Tuning a nanobody against a ParE-like toxin

The surface this nanobody covers is formed by a strand near the toxin's N-terminus and the helices beside it. The target is the ParE-like toxin of a bacterial type II ParDE toxin-antitoxin system. All structures and effects on binding described here come from computer prediction, and none from laboratory measurement.

The target sequence is: MSRRLLFLPDARREFLSAVALYEEARPGLGAEFARAVEQAAGRALAFPRSGEPSVADTRCVGVAGFPFSLSYRSQGDGALLVLAVARPSRWNYWGGVTRRG

The starting binder is: QVQLVESGGGLVQAGGSLRLSCAVSGRTFSSYAMGWFRQAPGKEREFVAGINGGGYIVYVADSAKGRFTISRDNAKNSVYLQMDSLKPEDTALYYCAALKSPSIILIDRRDAYNYWGQGTQVTVSS

In silico complex, binder last:
């Protein structure tokens, strides 16, 4: 019954790059970003269909307080795969997300 | 101030399964992210899988993806590694480790972990 959210390697790389970016901007801001990402992951797990639908059976959920979204897809066992951690206006979700997973 | 004890290792044939357990003592288990690492003879200790403090975000090394599943039970202060489709290359001493942060930021960084168990041996025969 407990669902889990698995970060794929590309999504983890994007996540860590954003953490580093925010930490360079201000000490502690990277940790704030990481917490917001975890909260967004929690919302996606609690309400998987509340994310905005996109291509290839993916959905997006925003990272509160930051210009980032998590792109995710359901697996058949109730787990969610995080395919990308990216800014929605920087786009190429289609090309990158369809190759992931 | 935090003690970790692994169990569940043993000898298994290739293609088989094992479930490792890690009992964690001490306060505030949910404030630690947890990881499983392994060390084969003559090799460096490498990351296998990790899980955040809340138990719902995981990251798994490429060599174990699709075969190994990490989970945790915060009520029992325990972490698990379910290992399926085992290969001889998985033969190693498996360590449970605790990171003083519930976040996954450093989950795969061996040198960031604060507490380590003694390890449990997994041997996969061909």
């Amino acid at each position: 019954m407990s669902r889990r959210l698995l970060f794929l390697p590309d999504a983890r790389r994007e996540f860590l790059s954003a953490v580093a970016l925010y930490e360079e901007a201000r000490p502690g801001l990277g940790a704030e970003f990481a917490r917001a990402v975890e909260q967004a992951a929690g919302r996606a797990l609690a309400f998987p269909r509340s994310g905005e639908p996109s291509v290839a059976d993916t959905r997006c959920v925003g990272v509160a307080g930051f210009p980032f979204s998590l792109s995710y897809r359901s697996q058949g066992d109730g787990a969610l795969l995080v395919l990308a951690v990216a800014r929605p206006s920087r786009w190429n979700y289609w090309g990158g997300v369809t190759r992931r997973g | 101030q935090v003690q970790l004890v692994e169990s569940g290792g043993g000898l298994v044939q290739a293609g088989g399964s094992l479930r490792l357990s890690c009992a964690v003592s001490g306060r505030t288990f949910s404030s630690y992210a947890m990881g499983w690492f392994r060390q084969a003879p003559g090799k460096e200790r490498e990351f296998v899988a990790g899980i955040n403090g809340g138990g719902y975000i995981v990251y798994v090394a490429d060599s174990a993806k699709g075969r190994f599943t990490i989970s945790r039970d915060n009520a029992k202060n325990s972490v698990y590694l379910q290992m399926d489709s085992l290969k001889p290359e998985d033969t190693a001493l498996y360590y449970c480790a605790a990171l003083k942060s519930p976040s996954i930021i450093l989950i795969d960084r061996r040198d960031a972990y604060n507490y380590w168990g003694q390890g449990t041996q997994v041997t996969v025969s061909s």

Residues are numbered sequentially along each chain, without an antibody numbering scheme. The binder's CDR2 loop pairs with the target strand at L5 and F7 and reaches the helix bearing E38, while CDR3 lies against the target's R12, F15, V19 and A34. Each candidate makes one binder substitution in the best design so far and is compared with it.

With G55W in CDR2, the binder is predicted to hold the target more loosely. The glycine makes no steady contact, and the tryptophan only grazes the target's R4. The bulky ring gains little and may restrict a loop that relies on glycine's flexibility.

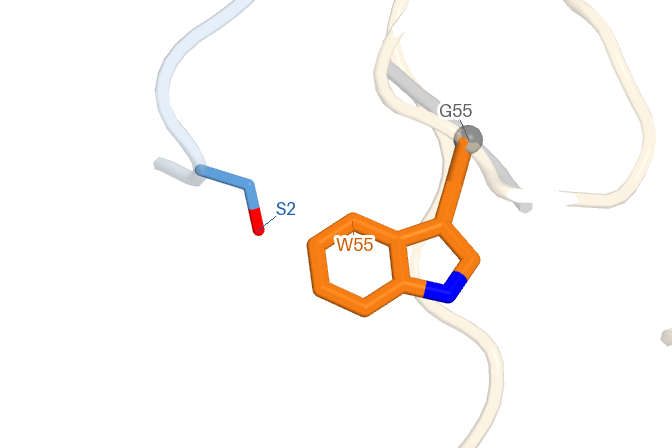
G55W is shown near the target's S2, with the old side chain gray, the new one orange and target residues blue. Here and below, any dashes link polar atoms that lie close in one sampled model; a bond that most other predictions lack is treated as absent in the text.

The thing to know about Y56H is that it weakens the modelled interaction. The tyrosine lies against the target's A41, G42 and L45 and hydrogen-bonds to the backbone of E38. Histidine keeps only the L45 contact and the backbone pairing with L5, and the binder's N52 loses its hydrogen bond to E38. The shorter ring probably cannot span this stretch of helix.

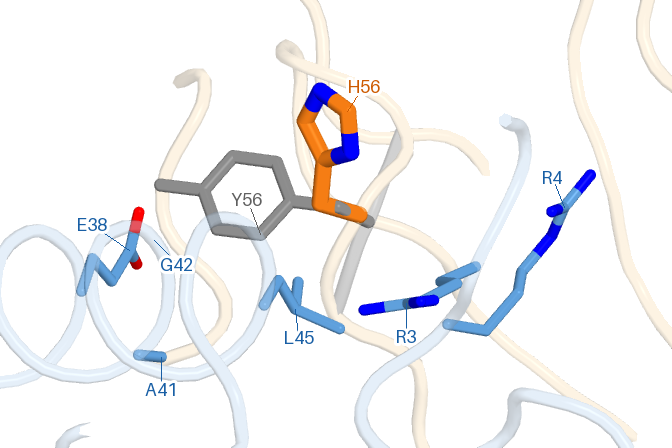
Y56H is shown with the target's R3, R4, E38, A41, G42 and L45.

It would seem that I105Y, in CDR3, leaves predicted affinity lower. Isoleucine sits against the target's F15, V19 and A34, and its backbone hydrogen-bonds to R12. Tyrosine trades F15 for L16 and loses that bond, while the binder's V58 loses its backbone pairing with F7. The larger ring may shift how the whole binder sits.

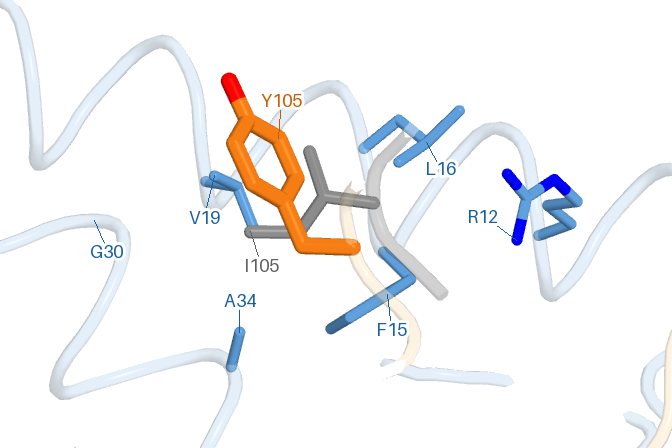
I105Y is shown among the target's R12, F15, L16, V19, G30 and A34.

Carrying V58M, the binder is expected to bind less readily. Methionine keeps valine's backbone pairing with the target's L5 and F7 and its contact with L6. It also reaches R4, and the binder's Y59 picks up P9. However, the binder's N52 loses E38 and Y56 loses A41, suggesting that the gains along the strand cost more at the helix.

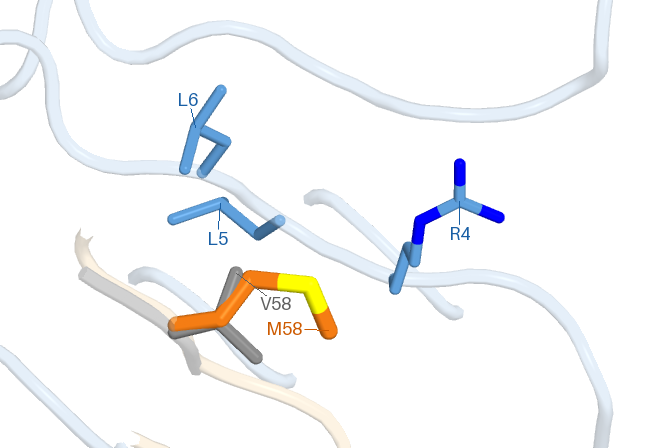
V58M is shown beside the target's R4, L5 and L6.

The S103V substitution in CDR3 severely compromises predicted affinity. Serine only brushes the target's A34 and E38, yet with valine the model cannot place the binder reliably. So light a contact does not explain the loss, though a branched side chain might crowd the site or distort the loop.

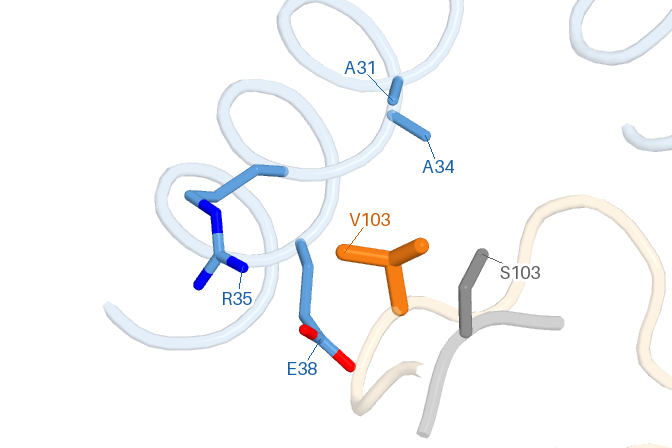
S103V is shown near the target's A31, A34, R35 and E38.

For the N52D candidate, computed binding is far weaker than that of the best design so far. Asparagine donates a hydrogen bond to the target's E38, and with aspartate no dependable complex emerges. Aspartate is similar in size, but it cannot donate that bond and probably repels the glutamate.

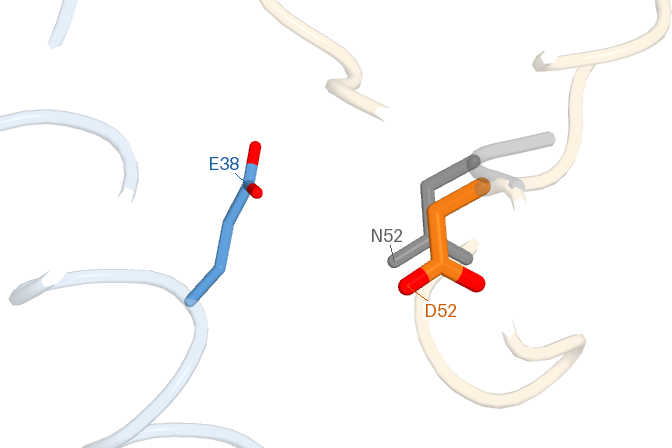
N52D is shown with the target's E38.

As for N52K, the binder is predicted to hold the target more loosely. Lysine replaces the hydrogen bond with a salt bridge to the target's E38, but the binder's Y56 loses its hold on A41 and the E38 backbone. The charge is complementary, so the likelier trouble is a long side chain displacing its neighbor.

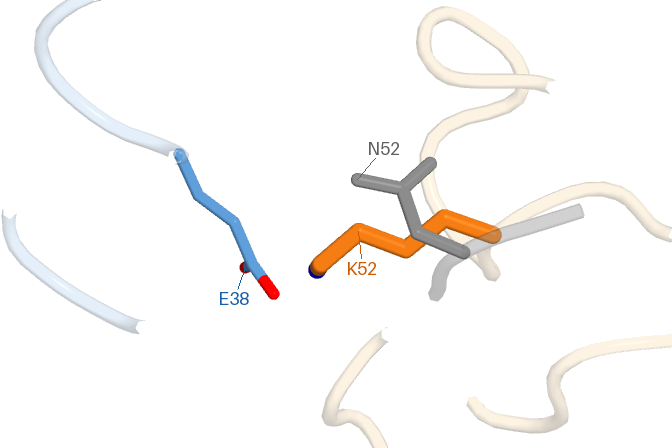
N52K is shown beside the target's E38.

N52Y greatly weakens the modelled interaction. The binder has no trustworthy placement once tyrosine replaces the asparagine bonded to the target's E38. Tyrosine can donate a hydrogen bond, but its ring is probably too large here.

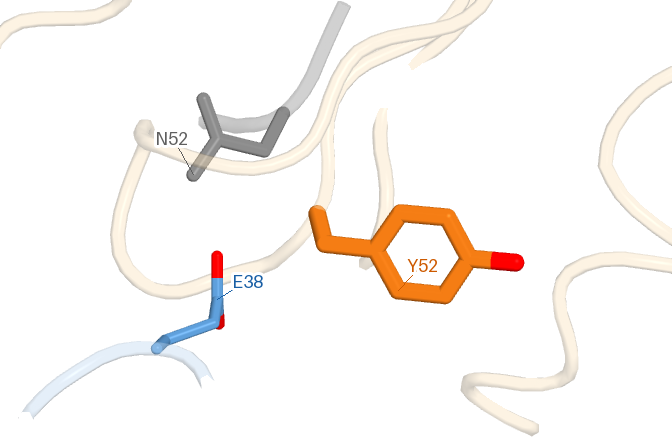
N52Y is shown together with the target's E38.

I104R appears to leave predicted affinity much lower. Isoleucine nestles against the target's F7 and F15, with a backbone hydrogen bond to R12, whereas the arginine candidate finds no convincing arrangement. A positive charge likely suits neither this hydrophobic patch nor the nearby R12.

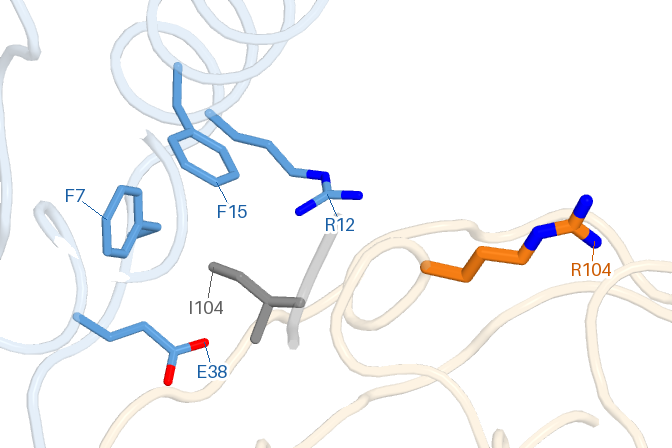
I104R is laid onto the earlier design's pose, with the target's F7, R12, F15 and E38.

With Y59L, the binder is expected to bind less readily. Leucine still meets the target's F7 and R12, and there are new contacts from the binder's V60 to P9 and R12 and from D62 to P9. Meanwhile N52 and Y56 lose their hydrogen bonds to E38, and Y56 leaves A41. As with V58M, extra contact elsewhere seems not to repay a looser grip on that helix.

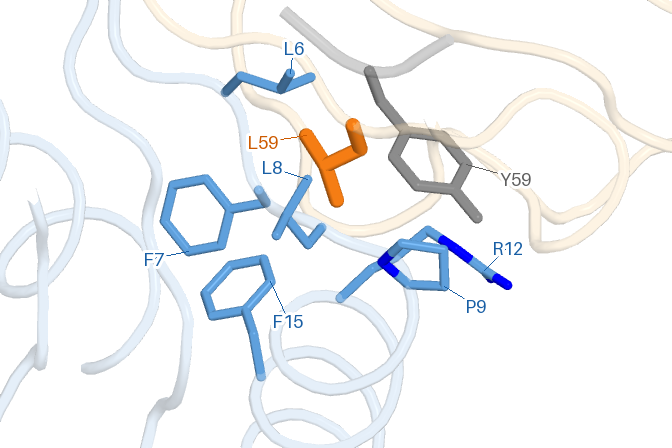
Y59L is shown with the target's L6, F7, L8, P9, R12 and F15.

The K100N substitution in CDR3 boosts predicted affinity. Neither lysine nor asparagine steadily touches the target, so contacts do not explain the gain. An effect on loop shape is possible, as is a benefit from carrying less positive charge toward an arginine-rich target. This candidate becomes the best design so far, and N100 is carried forward.

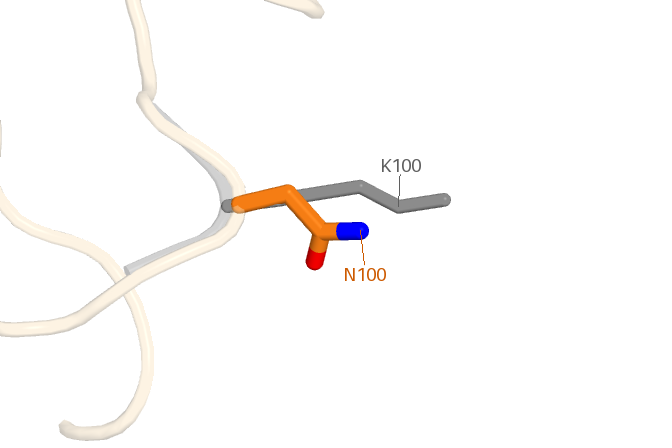
K100N is shown with no target residue close enough to be drawn.

The D108Y candidate has far weaker computed binding than the best design so far. Aspartate forms a salt bridge with the target's R12, and with tyrosine the model settles on no reliable complex. Losing that charge pairing is a plausible cause, although added bulk could contribute.

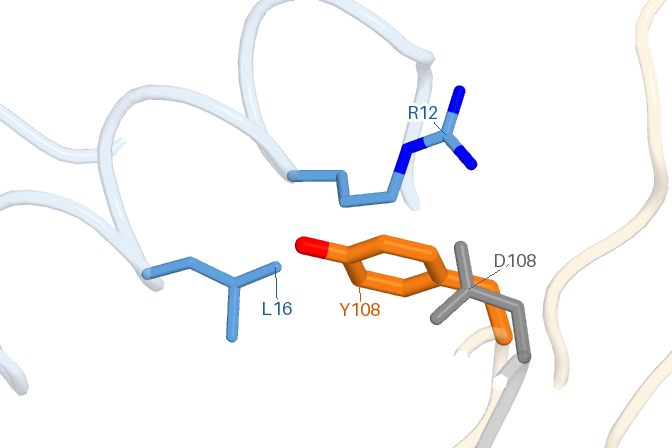
D108Y is shown near the target's R12 and L16.

With Y56E, the binder is predicted to hold the target much more loosely. Like histidine, glutamate keeps the target's L5 and L45 but gives up A41, G42 and the E38 backbone. It also brings a negative charge near E38, which may explain the heavier loss.

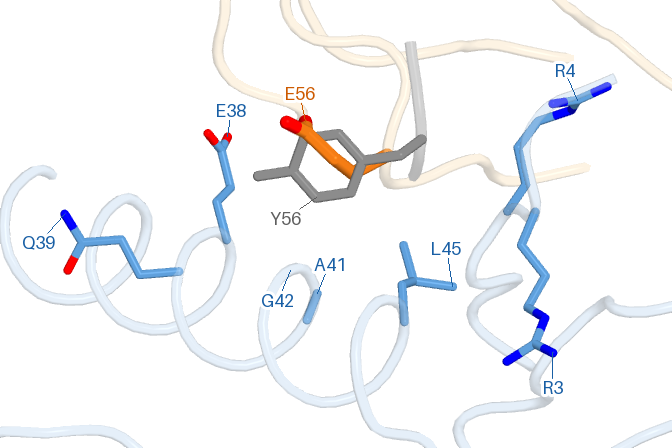
Y56E is shown with the target's R3, R4, E38, Q39, A41, G42 and L45.

The thing to know about L106N, in CDR3, is that it strengthens the modelled interaction. Leucine and asparagine alike only skim the target's R12, so the contacts offer no explanation. A polar residue may simply suit a position with so little target surface to bury it. N106 joins N100 in the best design so far.

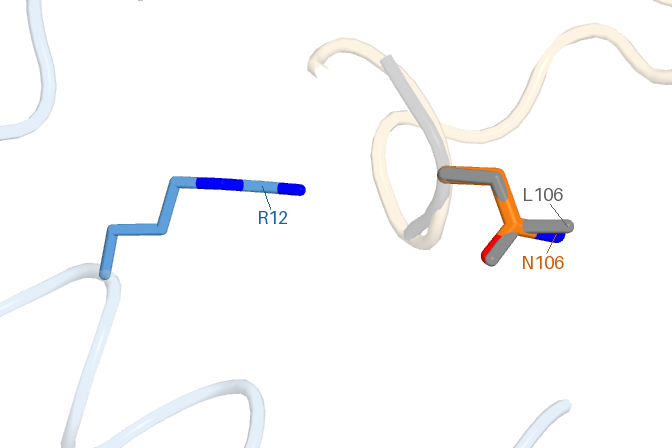
L106N is shown beside the target's R12.

It would seem that N52M leaves predicted affinity much lower. The model no longer docks the binder with any assurance. Methionine is longer than asparagine and cannot donate a hydrogen bond to the target's E38, and either difference could matter.

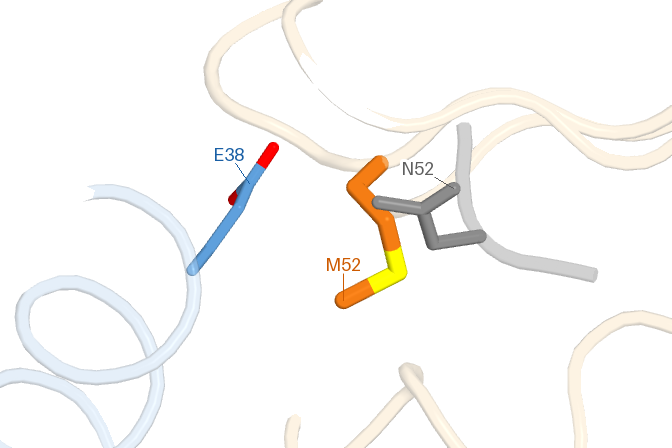
N52M is shown near the target's E38.

Carrying D108G, the binder is expected to bind far less readily. The salt bridge to the target's R12 dwindles to a faint touch, and a new contact between the binder's I104 and E38 does not compensate. Since glycine and tyrosine both fare badly, the missing negative charge is the simplest shared explanation.

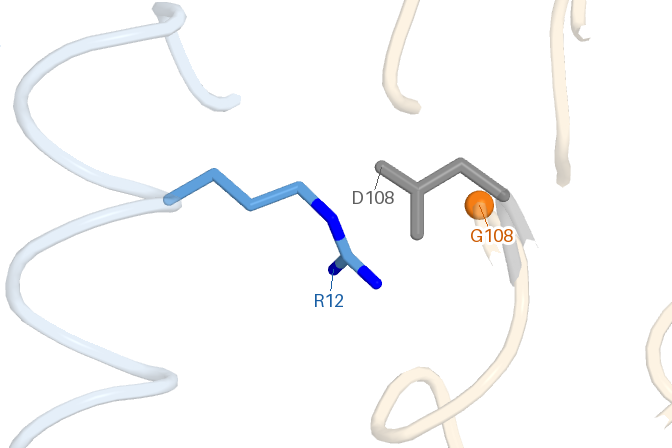
D108G is shown with the target's R12.

The N52S substitution leaves predicted affinity about unchanged. Serine preserves the hydrogen bond to the target's E38. The binder's I57 gains contact with V37, while Y56 loses its bond to the E38 backbone. A small, neutral donor appears to be what this position needs, and without a clear gain N52 stays.

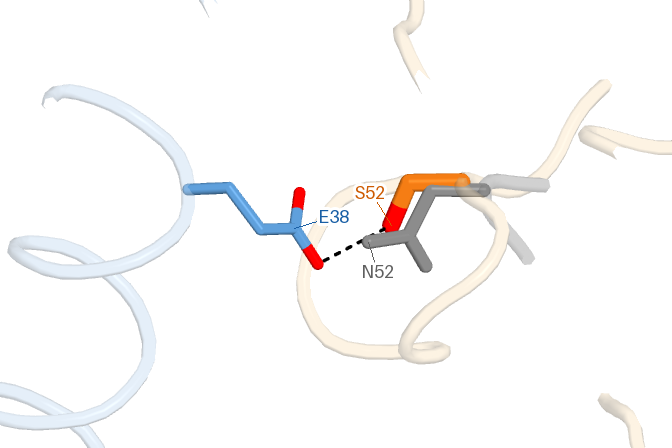
N52S is shown next to the target's E38.

For the I57E candidate, computed binding is far weaker than that of the best design so far. Isoleucine fits among the target's F7, E38 and A41, but glutamate yields no credible complex. It probably puts a charge into a largely nonpolar niche, beside the like charge of E38.

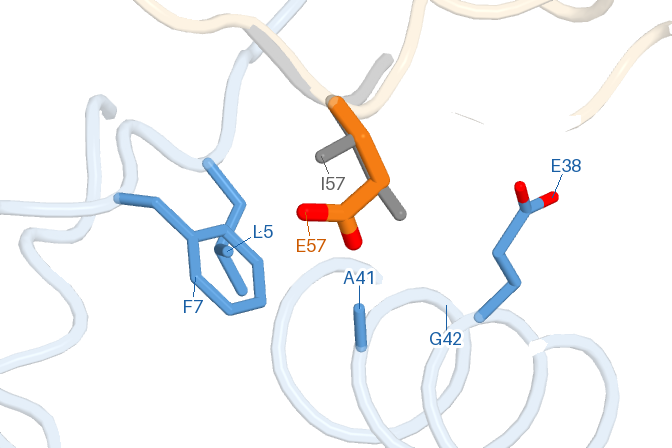
I57E is laid onto the earlier design's pose, with the target's L5, F7, E38, A41 and G42.

The best design overall carries K100N and L106N and is predicted to bind far better than the start. Its confidently modelled interface retains the original contacts. In addition, the binder's V58 touches the target's R4, and in the framework V60 meets L6 and the backbone of I70 hydrogen-bonds to R4.

The final sequence is: QVQLVESGGGLVQAGGSLRLSCAVSGRTFSSYAMGWFRQAPGKEREFVAGINGGGYIVYVADSAKGRFTISRDNAKNSVYLQMDSLKPEDTALYYCAALNSPSIINIDRRDAYNYWGQGTQVTVSS

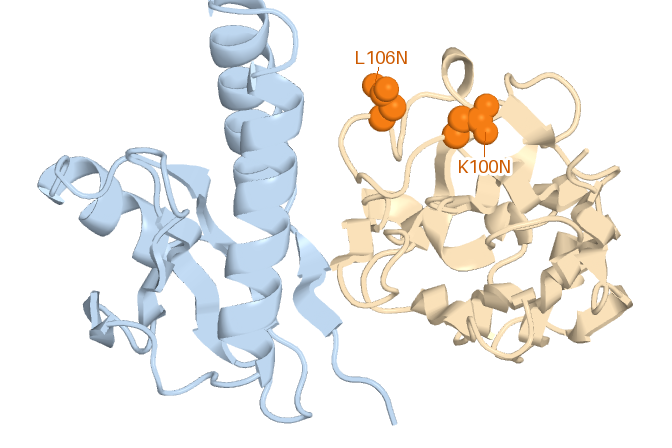
The whole final complex is shown with the target pale blue, the binder pale orange and the changed side chains as orange spheres.

For this target, the predictions favor a CDR2 that pairs with the L5 to F7 strand while keeping hold of the E38 helix. On the binder, that means a small neutral hydrogen-bond donor at 52, tyrosine at 56 and 59, isoleucine at 57 and valine at 58. In CDR3 they favor isoleucines at 104 and 105 against the hydrophobic patch around the target's F15, and aspartate at 108 to pair with R12. Asparagine is preferred at 100 and 106, which have little or no direct contact. They disfavor negative charge near the target's E38, charge in the hydrophobic niches, added bulk at binder positions 52, 55, 103 and 105, and new contacts bought by loosening the grip on the helix.